Binding the tellurite resistance protein TerB at this site means covering a surface crowded with aspartates and glutamates, with nonpolar patches among them. Burying a carboxylate strips away its water, so a binder must offer hydrogen bonds or positive charge in return. The starting design is a helical minibinder of 81 residues.

Target sequence: MFGMFKKKARKAVAEVKKMENRDAVEATVWGAYAIAYADGTCDAKEIAVLEKTISALPAFSPFAGEVAQMSSNIRARYEASPRSANAQAYRELSDVAGTSDAVDVLCLCLDIADQDGIGEEEEVTLKKIAQSLQLSLDQYL

Starting binder: SPMYRARLERRIDIYDFRIEQLSRKLAGEPPEPLDPAMRRLQRALNGPDSELREAIAQYRRRLDEAKRRLRELEEEERRRQ

Backbone model:
Amino acid sequence: MFGMFKKKARKAVAEVKKMENRDAVEATVWGAYAIAYADGTCDAKEIAVLEKTISALPAFSPFAGEVAQMSSNIRARYEASPRSANAQAYRELSDVAGTSDAVDVLCLCLDIADQDGIGEEEEVTLKKIAQSLQLSLDQYL
Amino acid sequence: SPMYRARLERRIDIYDFRIEQLSRKLAGEPPEPLDPAMRRLQRALNGPDSELREAIAQYRRRLDEAKRRLRELEEEERRRQ
């Protein structure tokens, strides 16, 4: 396992696609916060872990200078009203539907959710994200 | 999509790792220190054996599905040549 894991990890890093559309990156960040709030709340420690994950994604590197501000703006919306923020998140995701970025956005949301592990509440939220993107979650889960 | 292929490969690696950690716990071996972001895996490792076995079964099913989809993707890519 050690040798197979190290070899596969090296290959996966070499194949990472960079996102080139700011709106798609922002939609992914909206999706990530929706997932973090899937059970209705998210404490400061969980938010800090999420924001470190987002800022470290290789796919976001073309927008590294903007990602922290995206996260800060979206966090503020969730702190004010999770219900209102969720509505915004699904609107932002639906604007990506039918574009060449839609699959990438869903795959990144799934990757982010996988760090903590995908439970029941997260899967419900991920189904809503996939529906907003006009994709089938089961194909990518 | 190159990102979809990369996701399948990452899922295979992640599920292999999680199955190994849960299996070690069932065997009475100490778990490896985990990345703090792996909260669900940490919680499962602290839970009863029935939850460990259920998590292993779920990860195994998803692992097998990811491998099947990767083979299908590779076969489709070969046909386009």

All structures and binding effects here are computed predictions, not measurements. Replacements are always in the binder, and target residues are identified as such.

## Trial 1: E9S+R18N+A37G

E9S+R18N+A37G is flagged as leaving predicted affinity about unchanged. N18 loses the arginine's hydrogen bond to the backbone of target D114, and G37 packs less against target Q115. The binder shifts and finds new hydrogen bonds to target D116, which may compensate. The starting design stays.

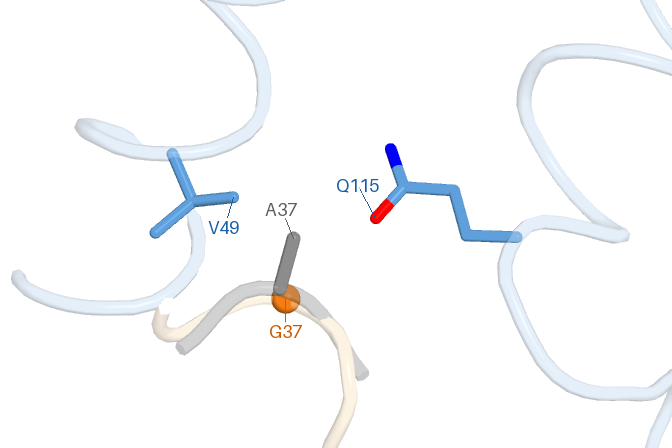
A37G near target V49 and Q115, with the old side chain gray, the new orange and target residues blue. Each close-up shows one of several predicted models, with close polar atoms joined by dashes; the description keeps to bonds found in a majority of the models.

## Trial 2: M3I+R10Y

Scoring M3I+R10Y suggests essentially unchanged binding, so neither is kept. In helix 1, I3 exchanges target L108 for target V13 and C107, while Y10 replaces a salt bridge to target D111 with packing. These trades may roughly cancel.

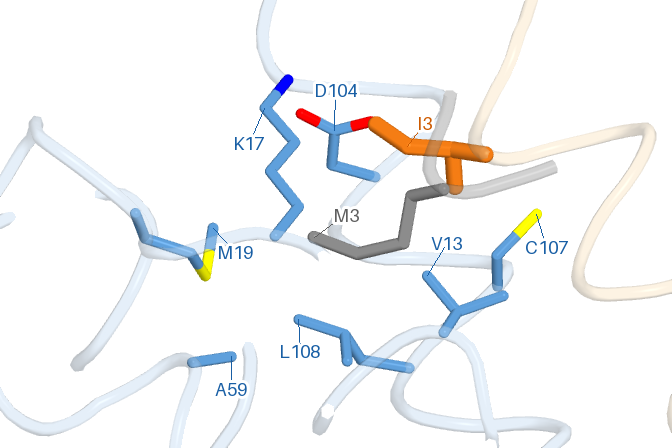
M3I among target V13, K17, D104, C107 and L108.

## Trial 3: R7K+R10Q+R69F

The R7K+R10Q+R69F variant is predicted to bind more weakly than the best design so far. It cannot be placed reliably, so its contacts are unknown. The departing arginines supply salt bridges to target D111 and D114 and hydrogen bonds to the target backbone, which are plausibly costly to disturb together.

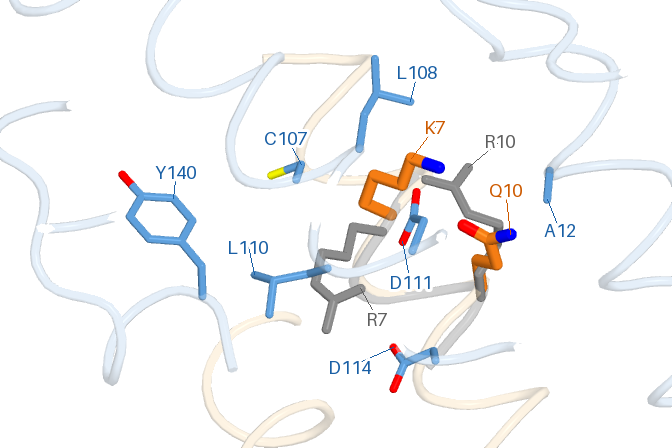
R7K and R10Q, laid onto the earlier pose, near target D111, D114 and Y140.

## Trial 4: Y4F+R10Y+R69K

The Y4F+R10Y+R69K change greatly helps predicted binding and is carried forward. F4 gives up a hydrogen bond to the backbone of target Q139 but still rests against target C107 and Y140. Y10 lies against target D111, and K69, in helix 3, bonds to the target backbone at D138 and L141 instead of D138 and Q139. Elsewhere, Y15 gains a hydrogen bond to target D114. No single replacement can take the credit.

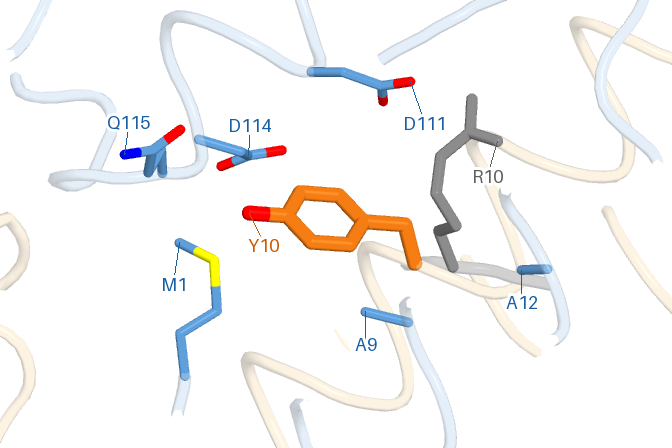
R10Y near target D111, D114 and Q115.

## Trial 5: R7Y+A37S

With R7Y+A37S, predicted affinity improves, and both join the best design so far. Y7 gives up salt bridges to target D111 and D114, yet still covers target L110 and D111 and hydrogen-bonds to target D114. Loop residue S37 only grazes the target. P2, M3 and A6 gain contacts with target V13 or V16, so better nonpolar packing may outweigh the lost charge.

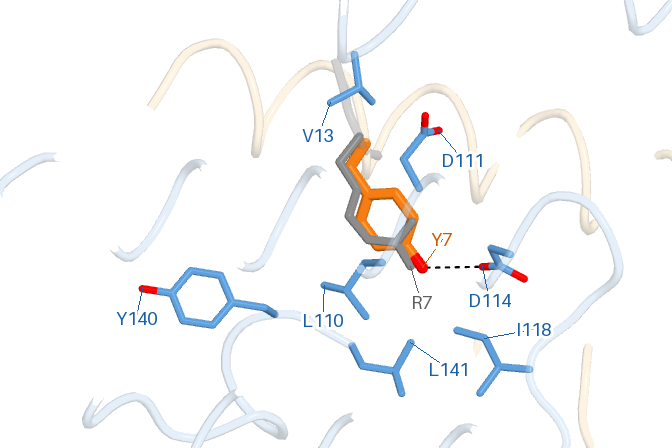
R7Y beside target L110, D111 and D114.

## Trial 6: Y10T+F17L+R18Q

Y10T+F17L+R18Q is flagged for a large predicted affinity loss. Y10 and R18 both hydrogen-bond to target D114 and Q115. The shorter T10 and neutral Q18 lose those bonds, along with the arginine's salt bridge. L17 preserves contact with target F5, making the polar losses the likelier cause.

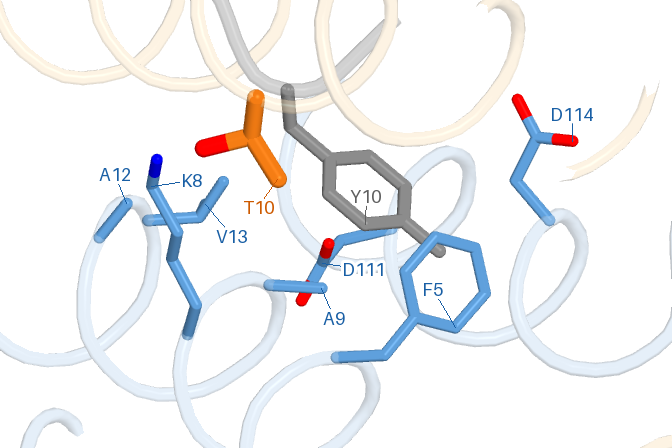
Y10T near target F5, A9 and D114.

## Trial 7: Y15H+S37N+R62L

Scoring Y15H+S37N+R62L suggests much poorer binding. H15 loses the tyrosine's hydrogen bond and packing with target D114, and nonpolar L62 cannot keep the salt bridge from helix 3 to target E123. N37 remains peripheral. Two carboxylates each lose a partner, which probably matters.

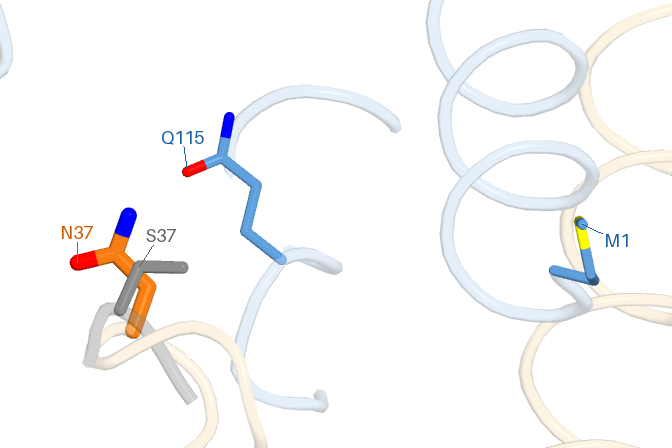
S37N near target M1 and Q115.

## Trial 8: F4M+Y7F+R62S

Built from the best design so far, F4M+Y7F+R62S is predicted to be far weaker. No dependable binding geometry emerges. The replacements remove the ring against target C107 and Y140, the hydroxyl serving target D114 and the charge facing target E123, and their effects cannot be separated.

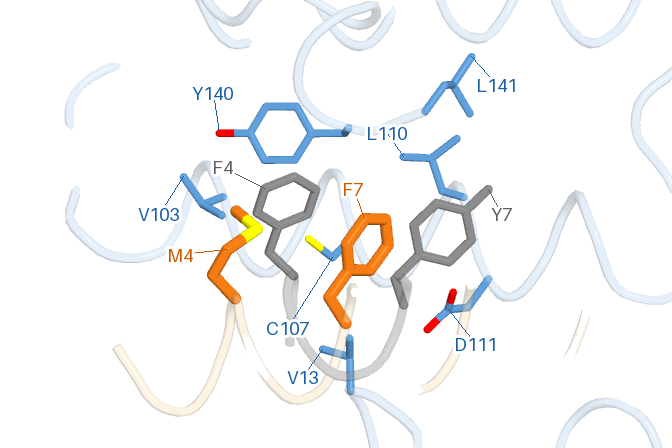
Y7F and F4M near target C107, L110, D111 and Y140.

## Trial 9: F17W+D35S+P36R

The F17W+D35S+P36R change hurts predicted binding. The bulkier W17 meets target M4 instead of target F5, and loop residue S35 loses the aspartate's hold on target M1. R36 brings positive charge near target K45, probably a poor substitute.

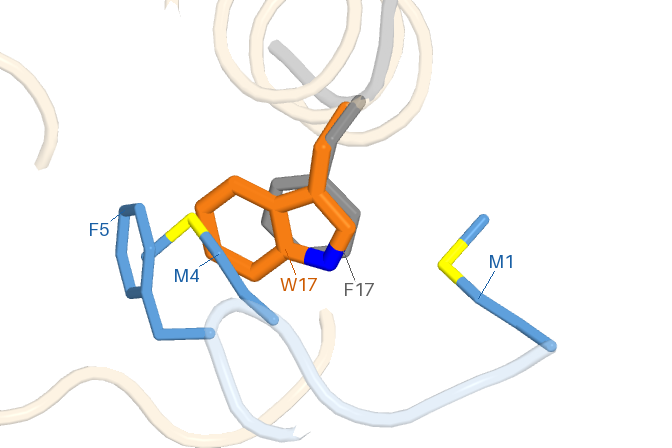
F17W beside target M1, M4 and F5.

## Trial 10: E9W+R11I+M38N

With E9W+R11I+M38N, modelled affinity worsens. E9 lies against target R10 and R11 against target L141, but their successors keep neither contact, and N38 stays marginal. Extra hydrophobicity seems to offer little without a surface to cover.

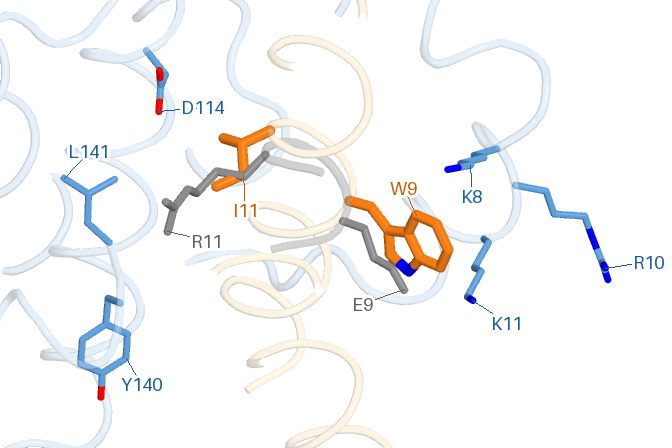
R11I and E9W near target R10, D114 and L141.

## Trial 11: P36K+S37T+R40N

P36K+S37T+R40N is flagged for a steep fall in predicted affinity. In helix 2, N40 still hydrogen-bonds to target D116 and G117 but lacks the arginine's salt bridge to target E122. K36 and T37 make little or no contact. The missing charge may contribute, as may lost helix 1 packing against target V13 and V16.

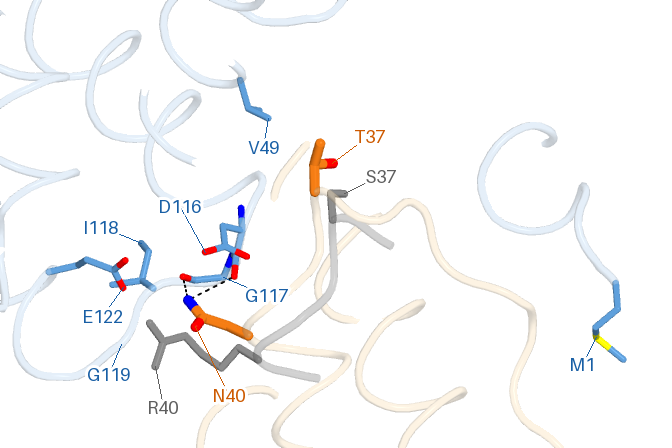
R40N and S37T near target D116, G117 and E122.

## Trial 12: F4Y+D13P+R18K

Scoring F4Y+D13P+R18K predicts much poorer binding. Y4 recovers its bond to the backbone of target Q139, but P13 loses a salt bridge to target R10, and proline tends to distort helices. K18 stays positive yet loses the bonds to target D114 and Q115, suggesting that arginine's reach and shape matter here.

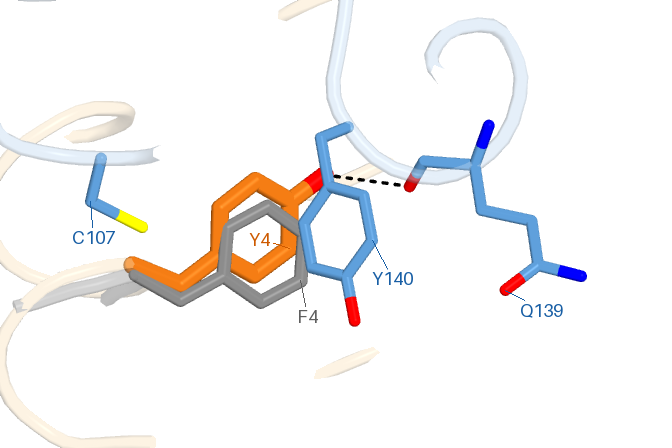
F4Y beside target C107, Q139 and Y140.

## Trial 13: Y10F+R18Q+M38Q

The Y10F+R18Q+M38Q variant is expected to bind far more weakly than the best design so far. Lacking a hydroxyl, F10 loses the bonds to target D114 and Q115. Q18 finds no lasting partner, and Q38 only brushes the surface. Y15 also releases target D114, hinting that these contacts support one another.

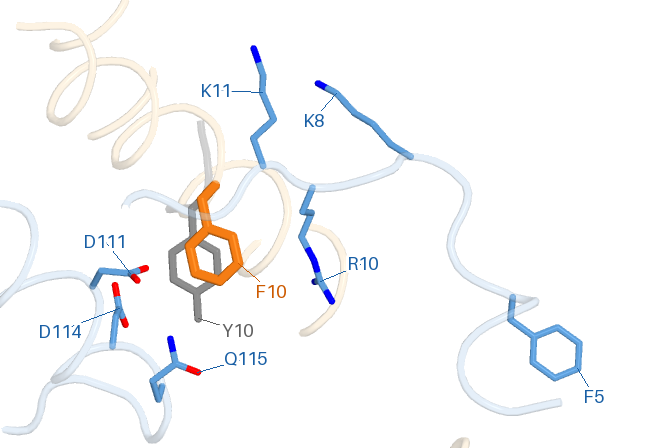
Y10F near target R10, D114 and Q115.

## Trial 14: Y10R+R39P+R62K

The Y10R+R39P+R62K change badly hurts predicted binding. Binder R10 regains its salt bridge to target D111 but loses the tyrosine's contacts. P39 and K62 drop the salt bridges to target E46 and E123, respectively. The binder shifts, perhaps because all three helices lose anchors.

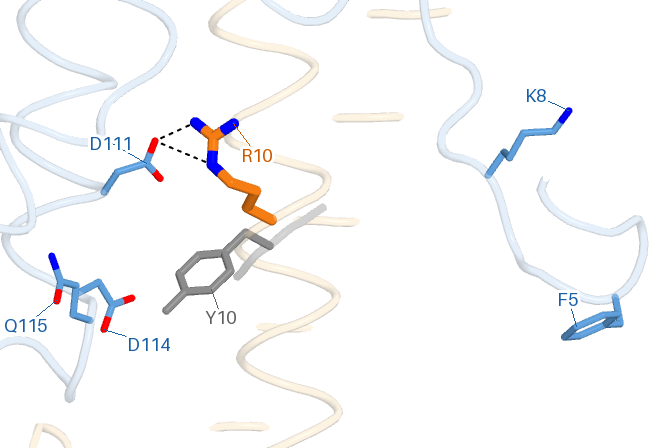
Y10R near target D111, D114 and Q115.

## Trial 15: S1N+M3W+R62Y

With S1N+M3W+R62Y, computed affinity worsens sharply, and the binder's placement is uncertain. Flexible M3 fits among target V13, V16, K17, D104 and L108, where tryptophan may be too bulky. Y62 also removes the charge paired with target E123.

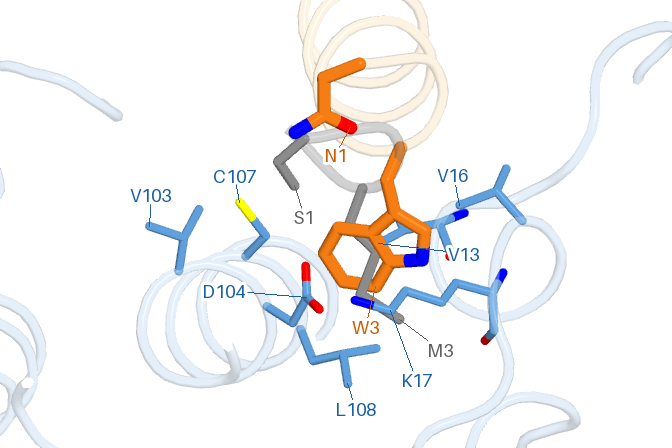
M3W and S1N, laid onto the earlier pose, near target V13, K17, D104 and L108.

## Trial 16: D13N+P36R+R39S

D13N+P36R+R39S is flagged for a large loss of predicted affinity. Neutral N13 and S39 forfeit salt bridges to target R10 and E46, respectively, while R36 sits close to the like-charged target K45. All three plausibly worsen the electrostatic match.

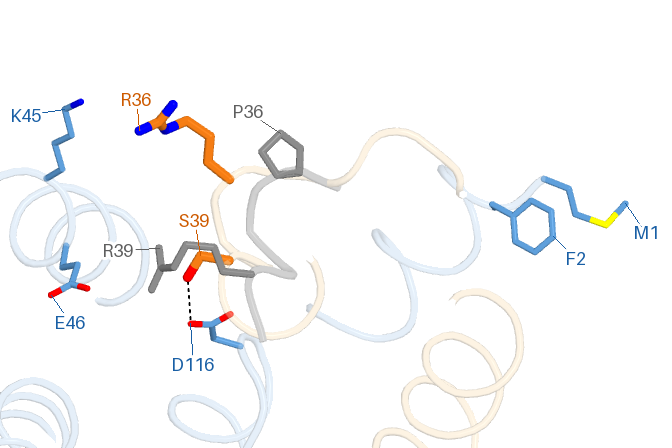
R39S and P36R near target K45, E46 and D116.

## Trial 17: I14A+R39K+Q58K

Scoring I14A+R39K+Q58K predicts better binding, and all three are kept. In helix 3, K58 forms a salt bridge to target E123, where glutamine has no stable contact. K39 preserves the salt bridge to target E46 and the backbone bond to target D116, while A14 largely withdraws from target F5. The added charge pair is a likely contributor, though it is not tested alone.

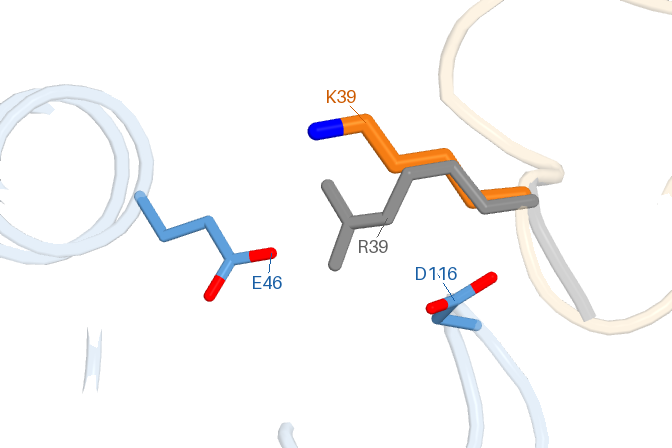
R39K beside target E46 and D116.

## What this target wants

The best design overall carries Y4F+R7Y+R10Y+I14A+A37S+R39K+Q58K+R69K. It is predicted to bind far better than the start, with a confidently modelled interface.

Final binder: SPMFRAYLEYRIDAYDFRIEQLSRKLAGEPPEPLDPSMKRLQRALNGPDSELREAIAKYRRRLDEAKRKLRELEEEERRRQ

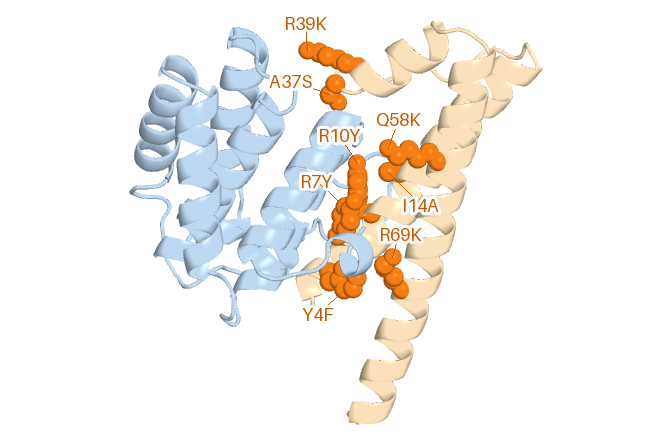
The final complex, with the target pale blue, the binder pale orange and side chains that differ from the start as orange spheres.

The predictions favor nonpolar side chains early in helix 1: P2, M3 and A6 around target V13 and V16, and F4 against target C107 and Y140. Around target D114, they favor residues that both cover the surface and donate hydrogen bonds, namely Y7, Y10 and Y15, supported by R18. Position 18 depends on context, since its replacement is tolerated in the starting design but accompanies large predicted losses later.

Farther out, they favor matched charges: D13 facing target K6 and R10, lysine or arginine at 39 facing target E46, R40 facing target E122, and K58 and R62 facing target E123. K69 supplies hydrogen bonds to the target's C-terminal backbone.

They argue against removing the tyrosine hydroxyls near target D114, breaking those outer charge pairs, putting proline at 13 or 39, enlarging M3 to tryptophan, or making position 36 positive. Because every trial combines replacements, each of these preferences remains an inference.